# Side-chain swaps in an antibody Fv against a bacterial glycine-rich cell wall structural protein

The starting design was an antibody Fv modelled against a bacterial glycine-rich cell wall structural protein, possibly a single domain of it. Its light chain lay across the target's helices, and its heavy chain reached from there to the neighbouring strands.

Target: MKVMLATKGSALDSEIDDRFARAGYFLIYDDETQHLDVIDNSKQLSHGAGPQAVQIAIDNACCCLLSAIPGENAIKAIKSAGIEVYEAVGLSASQALEKLKTNQLKKL

Starting design: VH: QVQLVQSGAEVKKPGASVKVSCKAFGYTFTSNVMHWVRQAPGQGLEWVGWINLNNGETKYAQKFQGRVTMTRDTSISTAYMELSRLRSDDTAVYYCARLVQNPVQNYRWVWGQGTMVTVSS VL: DIQMTQSPSSVSASVGDRVTIACRASQDIGMYVNWYQQRPGKAPQLLIYAANFLQSGVPSRFSGSGSGTDFTLTINSLQPEDFATYYCQQSLTPPRTFGGGTKLEIK

Computed backbone of the complex, before any changes:
Amino acid sequence: MKVMLATKGSALDSEIDDRFARAGYFLIYDDETQHLDVIDNSKQLSHGAGPQAVQIAIDNACCCLLSAIPGENAIKAIKSAGIEVYEAVGLSASQALEKLKTNQLKKL
Amino acid sequence: QVQLVQSGAEVKKPGASVKVSCKAFGYTFTSNVMHWVRQAPGQGLEWVGWINLNNGETKYAQKFQGRVTMTRDTSISTAYMELSRLRSDDTAVYYCARLVQNPVQNYRWVWGQGTMVTVSS
Amino acid sequence: DIQMTQSPSSVSASVGDRVTIACRASQDIGMYVNWYQQRPGKAPQLLIYAANFLQSGVPSRFSGSGSGTDFTLTINSLQPEDFATYYCQQSLTPPRTFGGGTKLEIK
């Protein structure tokens, strides 16, 4: 499975950011190959951040998004694209991935 | 730098099959999906489908369902599109395209050069 | 399937003109529209994604707008190299359907 995580830092030990669209980074983790792609979002322009973040998840064929609660329009779009959204604030990226595998995250 | 190179032009008779290849050079082959798009002569773009290069999962436009099969061989960084039971209205240029994304490069779509498939009686 | 209706099918304009191309989706697709430029004999190239984000390297005279069902691509101060065909595409869900295209011809 391929998972997008909205994080404060660029590594799997980084915390999940408390904002979705304006997270410092998006991590694209493939659980089957253990490959990690890192997208630096720290230079994100102030407008339109939500749709850009959602388009990134769609175009990377992510099944799941682990993040802070996205805005209402973003959640609608993510669900319409068949992507499951999980709240993961308070966890590191690696902790969020483990809880996803054990069905311990709140699905939104 | 990622580059997509497609197999050469093909001429087929109605009822035959064609298999177009798309070989990736440069960065990671399996990091996202490969799209296939076709364009009949003088016509617009038509989305055929996509394949998840990691797990081989596919989605096809309904008009191609049952006639198109998309596959990949990760050992040679190559995606394939096979179209069966060809008709004259399948004559088109077939493109592969993918997202290229990494910490150094901006979000970019890369397209193959296209493969002309001609179906004539 | 989501249908994308593009208008006009062709437009003639002069260098320096402002050109606007419209695209309508058959259902609400939020902001999930891509715009492509295709020069004769070449593969398409992405101009804009997520309705209004310019692809890196695309001149600032290109802009996109819209949400829901109605979207526009605008070219300010048309240049000779902008002579091409333009396509919209919904990018929310498969099938990722394209609009019918708009051929931009220079007078």
């Amino acid at each position: 499975m391929k998972v997008m995580l909205a994080t404060k830092g660029s590594a799997l030990d980084s915390e999940i950011d408390d904002r979705f669209a304006r997270a410092g980074y998006f991590l694209i983790y493939d659980d089957e190959t253990q490959h990690l792609d890192v997208i630096d979002n720290s230079k994100q322009l102030s407008h339109g951040a939500g749709p850009q973040a959602v388009q990134i998840a769609i175009d990377n064929a992510c099944c799941c998004l682990l993040s802070a609660i996205p805005g209402e329009n973003a959640i609608k779009a993510i669900k319409s694209a068949g992507i499951e959204v999980y709240e993961a604030v308070g966890l590191s990226a690696s902790q969020a991935l483990e809880k996803l595998k054990t069905n311990q995250l709140k699905k939104l | 730098q990622v580059q997509l190179v497609q197999s050469g032009a093909e001429v087929k008779k109605p009822g035959a099959s064609v298999k177009v290849s798309c070989k990736a050079f440069g960065y990671t082959f399996t990091s996202n999906v490969m799209h296939w798009v076709r364009q009949a002569p003088g016509q617009g773009l038509e989305w055929v489908g996509w394949i998840n290069l990691n797990n081989g999962e596919t989605k096809y436009a309904q008009k191609f369902q049952g006639r198109v099969t998309m596959t990949r061989d990760t050992s040679i960084s190559t995606a394939y599109m096979e179209l069966s039971r060809l008709r004259s209205d399948d004559t088109a240029v077939y493109y592969c395209a993918r997202l290229v994304q990494n910490p150094v490069q901006n979000y970019r779509w890369v397209w193959g050069q296209g493969t002309m498939v001609t179906v004539s009686s | 399937d989501i249908q994308m209706t593009q208008s006009p099918s062709s437009v003639s304009a002069s260098v320096g003109d402002r050109v606007t191309i419209a695209c309508r989706a058959s259902q609400d697709i939020g902001m999930y529209v891509n715009w492509y430029q295709q020069r004769p004999g070449k593969a398409p190239q992405l101009l804009i994604y997520a309705a209004n984000f310019l692809q890196s390297g695309v001149p600032s005279r290109f802009s996109g707008s819209g949400s829901g069902t109605d979207f526009t691509l605008t070219i300010n101060s048309l240049q000779p190299e902008d002579f091409a065909t333009y396509y919209c595409q919904q990018s929310l869900t498969p099938p990722r359907t394209f609009g019918g295209g708009t051929k931009l011809e220079i007078k």

Numbering is sequential along each chain and follows no antibody scheme. Binder residues are marked heavy or light, and all others belong to the target.

Target Asp59 was a focal point, forming a salt bridge with light Arg96, accepting a hydrogen bond from heavy Tyr107, and lying against heavy Leu99 and heavy Trp109. Light Tyr32 covered Pro51, Val54, Gln55 and Ala77, while light Tyr49 and light Ser91 hydrogen-bonded to Gln52 and Gln55, respectively. All structures and outcomes were computed predictions, and none was measured.

## 1. Heavy Gln101Asn + light Gly30Phe

Where these swaps were made, predicted affinity climbed sharply over the starting design, and the variant became the current lead. In CDR-L1, light Phe30 rested on Lys76, Ala77 and Ser80, where glycine had made no stable contact. The shorter heavy Asn101 lost the hydrogen bond to Asn60 and only grazed Ile39. The pose also shifted, bringing heavy Ser31 to Asp37 and breaking the salt bridge between light Asp28 and Lys76. Neither swap could be credited alone.

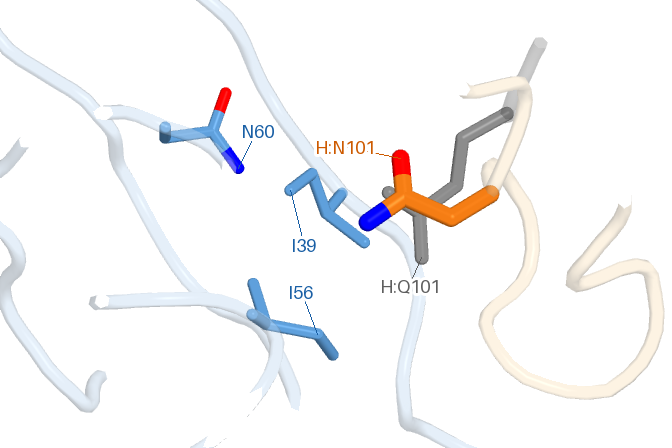
Heavy Gln101Asn near Ile39, Ile56 and Asn60, with the old binder laid onto the new pose, the old side chain gray, the new one orange and target residues blue. Dashes in these pictures mark polar contacts in a single prediction; some don't hold up in repeat predictions, and the text doesn't count them.

## 2. Heavy Pro103Ser

Computed against the current lead, this swap was positive for binding and was carried forward. Serine contacted Asp40, whereas proline had no lasting partner, and neighbouring heavy Asn102 gained a backbone-to-backbone hydrogen bond with Asp40. Removing the rigid ring probably let CDR-H3 align with the target strand.

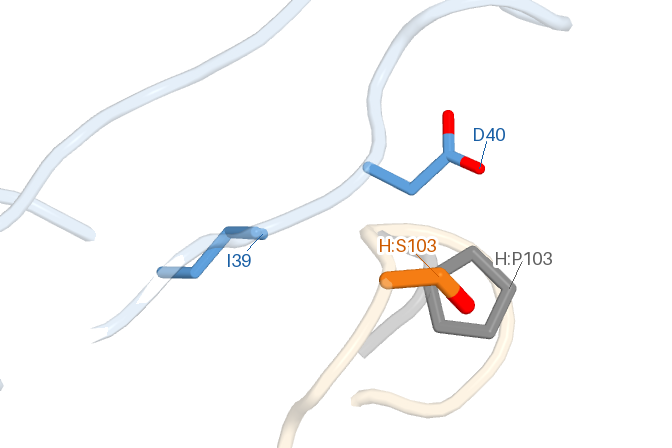
Heavy Pro103Ser beside target Ile39 and Asp40.

## 3. Heavy Asn54Lys + heavy Tyr107Asn + light Phe30Leu + light Met31Ile

After these swaps, the binder was predicted to hold the target far more loosely than the current lead did. Heavy Asn107 no longer reached Asp59, and heavy Lys54 traded hydrogen bonds to Asp30 and Thr33 for bonding to His35. Light Leu30 lost Ser80, although light Ile31 kept Pro51. The lost hydrogen bonds were plausible causes, but their effects were not separated.

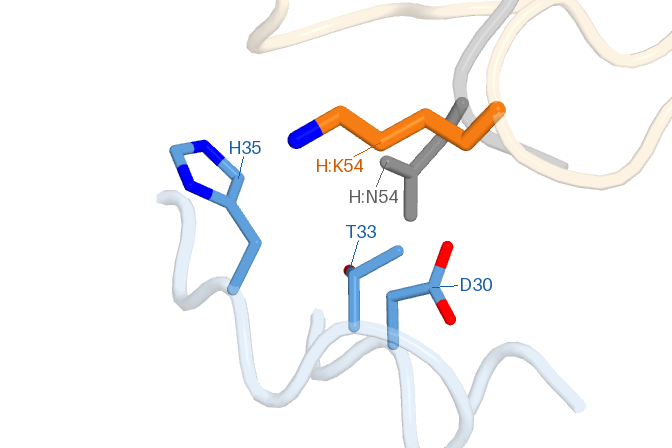
Heavy Asn54Lys with target Asp30, Thr33 and His35.

## 4. Heavy Ser103Thr

With this swap, modelled affinity was preserved, and the current lead stayed. Threonine lay against Asp40 as serine had, and heavy Val104 picked up Gln52. The extra methyl group seemed to fit without adding anything useful.

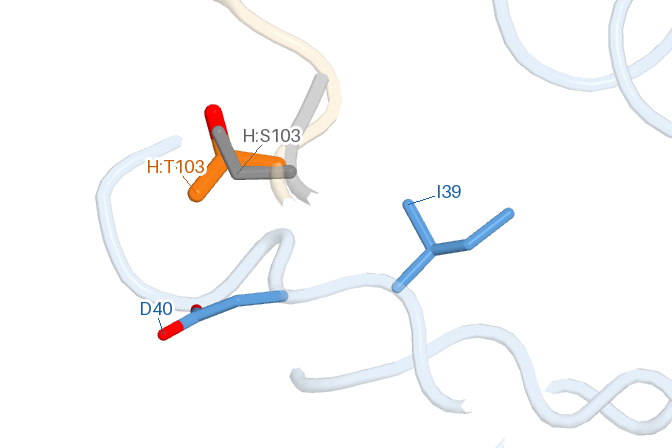
Heavy Ser103Thr beside target Ile39 and Asp40.

## 5. Heavy Ser31Tyr + heavy Trp50Phe + heavy Val104Leu + light Leu92Met

The computed outcome of this set was flat for binding, and it was not kept. Heavy Leu104 reached Ile39, Ala49 and Gln52 but gave up Phe26 and its backbone pairing with Asp40. Heavy Tyr31 exchanged Asp37 for Lys2 and His35, heavy Phe50 lost Ala61, and light Met92 settled onto Ser80 and Ala81. Gains and losses may have cancelled.

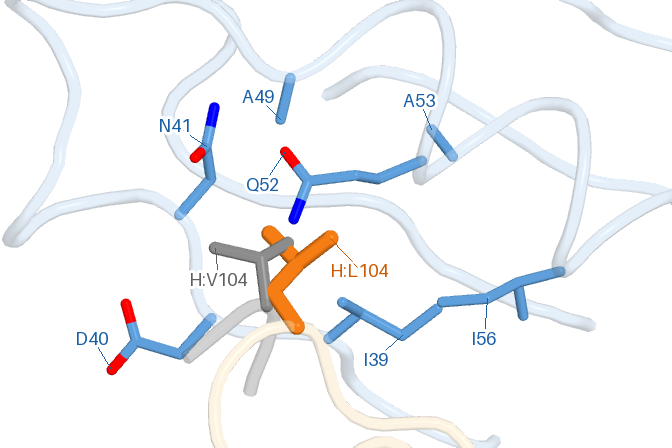
Heavy Val104Leu among target Ile39, Asp40, Asn41, Ala49 and Gln52.

## 6. Heavy Ser103Arg + light Tyr49Asn

After this pair, the binder was expected to hold on about as tightly as the current lead, which was retained. Heavy Arg103 formed a salt bridge with Asp40. In the framework, light Asn49 still hydrogen-bonded to Gln52 but lacked the ring's packing. The new charge pair either offset that loss or was worth little, as is common near solvent.

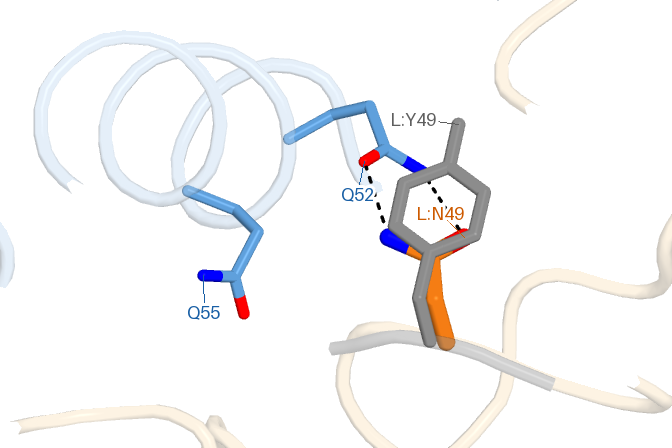
Light Tyr49Asn with target Gln52 and Gln55.

## 7. Heavy Asn101Val + light Tyr32Val

Where both valines were introduced, predicted affinity held steady, and neither was adopted. Heavy Val101 stayed against Ile39. Light Val32 left the tyrosine's broad patch and touched Ile58 instead, while light Asn34 gained a hydrogen bond to Gln55. The aromatic ring thus appeared dispensable in this combination.

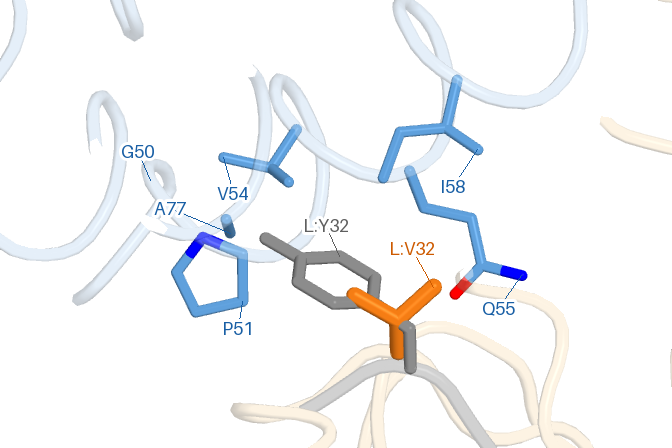
Light Tyr32Val facing target Pro51, Val54, Gln55, Ile58 and Ala77.

## 8. Heavy Asn101Thr

Compared with the current lead, this swap was computed to be neutral for binding and was set aside. Threonine only brushed Ile39, and hydrogen bonds from heavy Ser31 to Asp37 and heavy Asn54 to Thr33 disappeared. Heavy Val33 and heavy Tyr107 gained packing against Asn60 and Gln55, respectively. The asparagine amide did not seem essential.

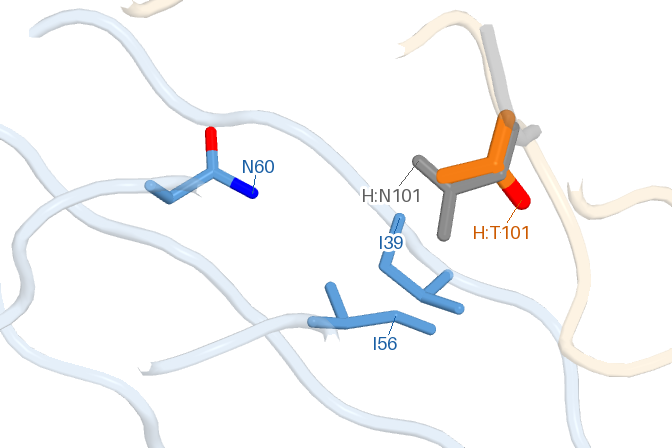
Heavy Asn101Thr near target Ile39, Ile56 and Asn60.

## 9. Heavy Leu99His + heavy Ser103Gly + light Phe30Ile + light Tyr32Trp

After these swaps, the modelled grip was much looser than that of the current lead. Heavy Gly103 kept little contact with Asp40, light Ile30 exchanged Ser80 for Asn73, and light Trp32 lost Gln55. A new hydrogen bond from heavy His99 to Asp59 and the restored salt bridge from light Asp28 to Lys76 did not compensate. A more flexible CDR-H3 or the bulky indole might have contributed, but this round isolated neither.

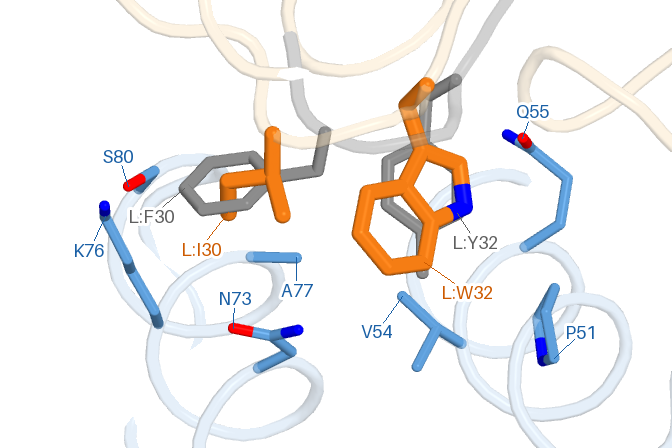
Light Tyr32Trp + light Phe30Ile with target Pro51, Val54, Gln55, Asn73, Lys76, Ala77 and Ser80.

## 10. Heavy Tyr107Lys + light Tyr32Val

Where this pair was introduced, predicted affinity slipped, and the current lead stood. Heavy Lys107 replaced the hydrogen bond to Asp59 with a salt bridge, and light Val32 again moved to Ile58. Because that valine had been tolerated in round 7, suspicion fell on the lysine. Asp59 already had light Arg96 as a partner in the current lead, so another cation may not have repaid the cost of shedding its water.

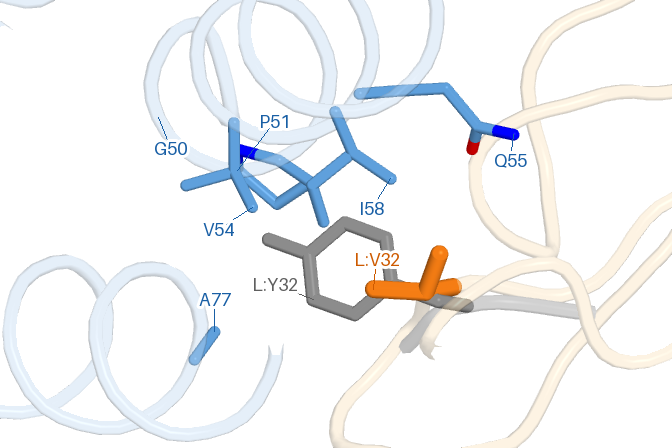
Light Tyr32Val with target Pro51, Val54, Gln55, Ile58 and Ala77.

## 11. Heavy Asn32Gly + heavy Asn52Asp + light Phe53Ile + light Thr93Val

The computed outcome of this set was positive for binding, and all four swaps entered the current lead. In CDR-H2, heavy Asp52 turned a marginal contact with Lys2 into a salt bridge. Light Ile53 kept Gln52 and added Gly48, and light Val93 met Ala81, where threonine had made no stable contact. Heavy Gly32 remained peripheral.

Elsewhere, heavy Val104 engaged Gln52, and heavy Glu57 no longer sat close to the like-charged Glu32, although heavy Asn54 lost Asp30. Better charge matching and added nonpolar contact were both plausible contributors, with no swap singled out.

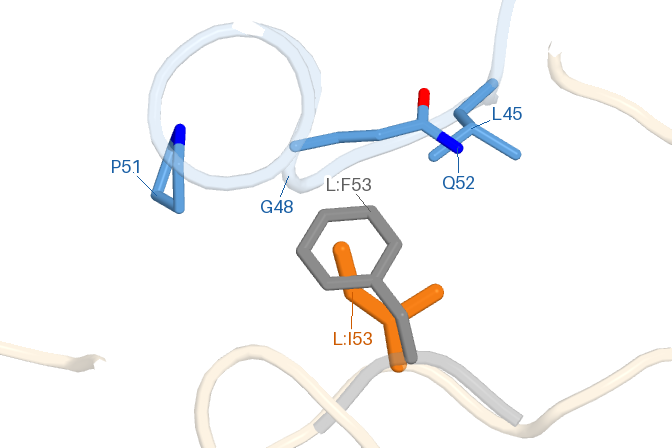
Light Phe53Ile near target Leu45, Gly48, Pro51 and Gln52.

## 12. Heavy Ser103Arg + light Phe30Gly

After these swaps, the binder was predicted to hold about as tightly as the current lead, which was unchanged. Light Gly30 abandoned Lys76, Ala77 and Ser80, and heavy Arg103 this time only skimmed Asp40. New CDR-H3 contacts with Ile56, Asp59 and Asn60 may have compensated. The result cautioned against attributing the gain in round 1 to phenylalanine alone.

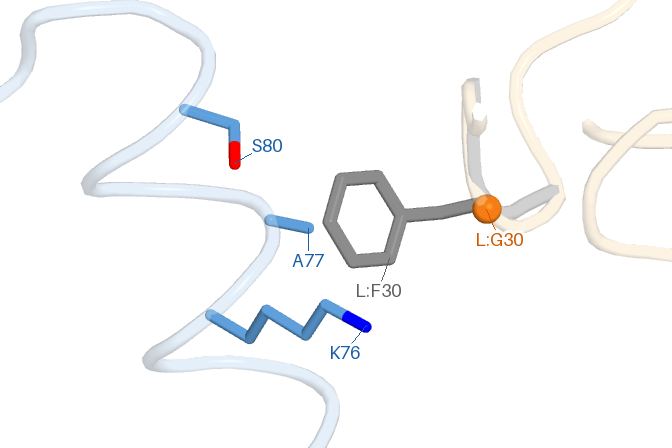
Light Phe30Gly opposite target Lys76, Ala77 and Ser80.

## 13. Heavy Gly32Ala + heavy Asp52Glu

With this pair, expected affinity was maintained, and neither swap was kept. Heavy Glu52 preserved the salt bridge with Lys2 and reached Ala61, which heavy Trp50 released. Heavy Ala32 had no consistent partner. Facing Lys2, side-chain length seemed to matter little as long as the charge pair formed.

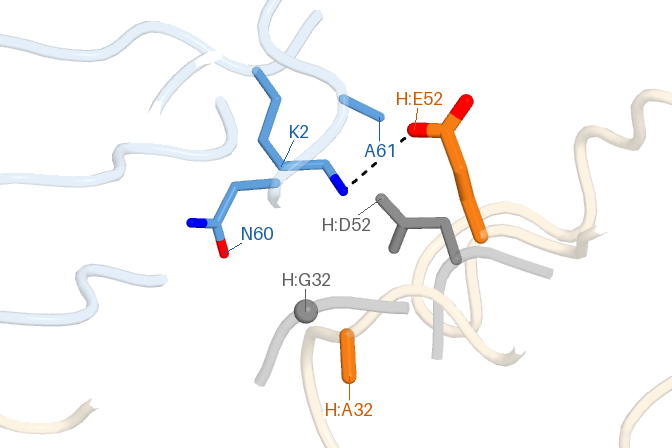
Heavy Asp52Glu + heavy Gly32Ala with target Lys2, Asn60 and Ala61.

## 14. Light Phe30Tyr + light Tyr32Asn

Computed against the current lead, these swaps were flat for binding and were not carried forward. Light Tyr30 retained the phenylalanine's contacts and added a hydrogen bond to Ser80, whereas the small, polar light Asn32 made only glancing contact with the helices. A gain at one site could have masked a loss at the other.

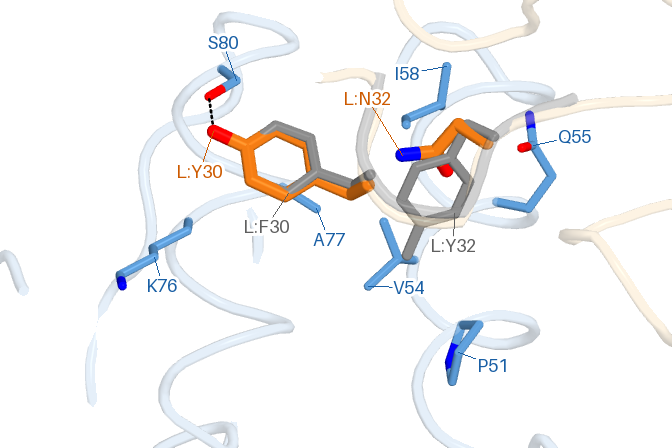
Light Phe30Tyr + light Tyr32Asn with target Val54, Gln55, Ile58, Lys76, Ala77 and Ser80.

## 15. Heavy Val33Leu + light Met31Glu + light Tyr32Val + light Asn52Ser

After this set, the modelled hold roughly matched that of the current lead, which remained in place. Heavy Leu33 made fuller contact with Ala61, light Glu31 lay on Pro51 as methionine had, and light Val32 again touched Ile58. Light Ser52 made no stable contact. Light Ala50 gained a backbone hydrogen bond to Gln55, perhaps helping to balance contacts lost by heavy Ser103 and heavy Val104.

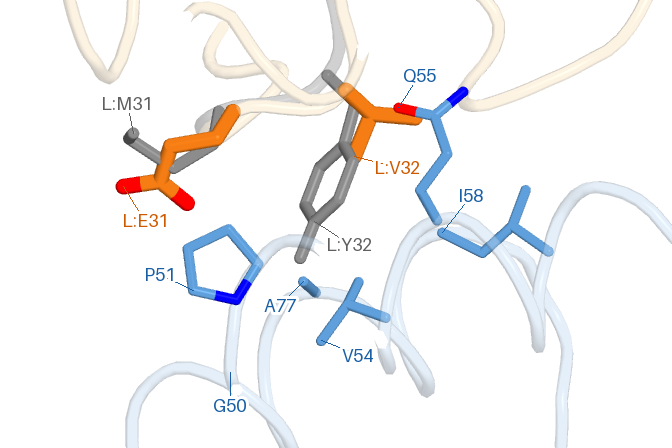
Light Tyr32Val + light Met31Glu near target Pro51, Val54, Gln55, Ile58 and Ala77.

## 16. Light Asn52Ser

Where this swap was made alone, predicted affinity was essentially unchanged, and asparagine was retained. Neither side chain engaged the target consistently, which probably explained the indifference of this CDR-L2 position.

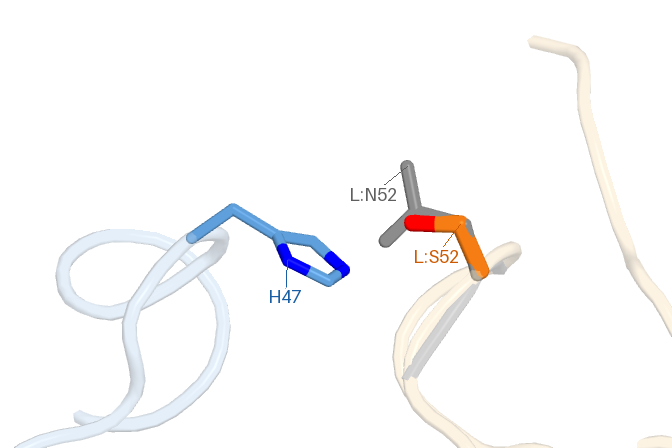
Light Asn52Ser with target His47.

## 17. Light Tyr32Trp

The computed outcome of this swap was negative for binding, and it was discarded. Tryptophan kept the tyrosine's partners and added Ile58, so its own contacts did not explain the decline. Light Ala50 lost Pro51, and heavy Glu57 again approached Glu32, suggesting that the larger ring disturbed the fit elsewhere.

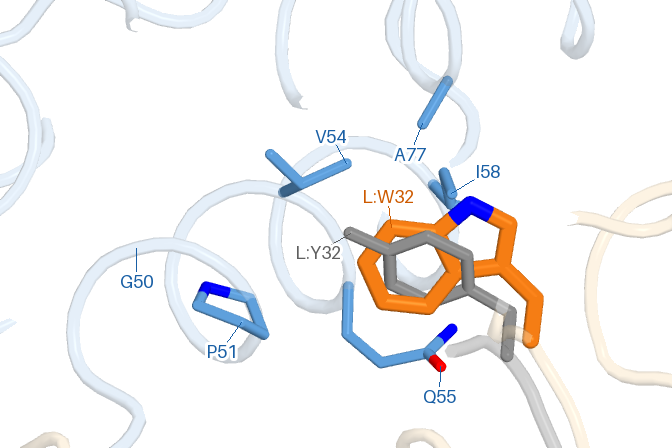
Light Tyr32Trp against target Pro51, Val54, Gln55, Ile58 and Ala77.

## Final design and the target's preferences

The best design came from round 11 and was predicted, with a confidently modelled interface, to bind far better than the start. It carried heavy Asn32Gly + heavy Asn52Asp + heavy Gln101Asn + heavy Pro103Ser + light Gly30Phe + light Phe53Ile + light Thr93Val.

Final design: VH: QVQLVQSGAEVKKPGASVKVSCKAFGYTFTSGVMHWVRQAPGQGLEWVGWIDLNNGETKYAQKFQGRVTMTRDTSISTAYMELSRLRSDDTAVYYCARLVNNSVQNYRWVWGQGTMVTVSS VL: DIQMTQSPSSVSASVGDRVTIACRASQDIFMYVNWYQQRPGKAPQLLIYAANILQSGVPSRFSGSGSGTDFTLTINSLQPEDFATYYCQQSLVPPRTFGGGTKLEIK

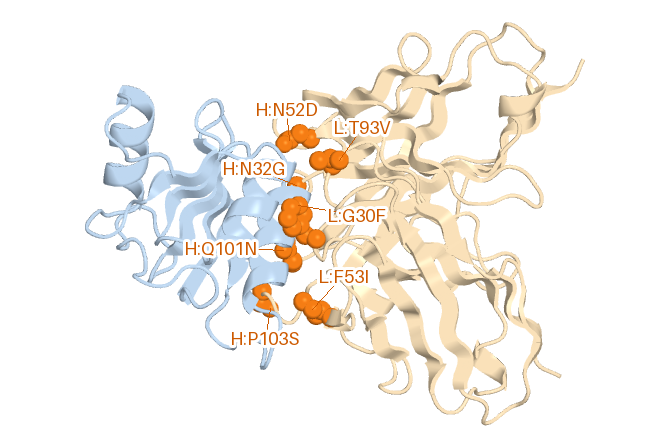
The whole final complex, with the target pale blue, the binder pale orange and side chains that differ from the start as orange spheres.

The predictions favored a CDR-H3 able to pair with the backbone of Asp40 through heavy Asn102 and heavy Val104. Replacing proline with serine at heavy 103 was the only gain traced to a single swap, and threonine served about as well. On the helices, the favored design retained heavy Leu99, heavy Tyr107 and light Arg96 around Asp59, with hydrogen-bonding residues at light 49 and light 91 for Gln52 and Gln55.

As a group, an acid at heavy 52 facing Lys2 and branched nonpolar residues at light 53 and light 93 were also favored. An aromatic ring at light 30 covered Lys76, Ala77 and Ser80 but was not shown to be necessary. Heavy 101 was permissive, and light 32 accepted tyrosine or, alongside other swaps, smaller residues.

The predictions argued against proline at heavy 103, tryptophan at light 32 and, on evidence from combined swaps only, asparagine or lysine in place of heavy Tyr107. An added salt bridge or a wider contact patch did not reliably improve predicted binding.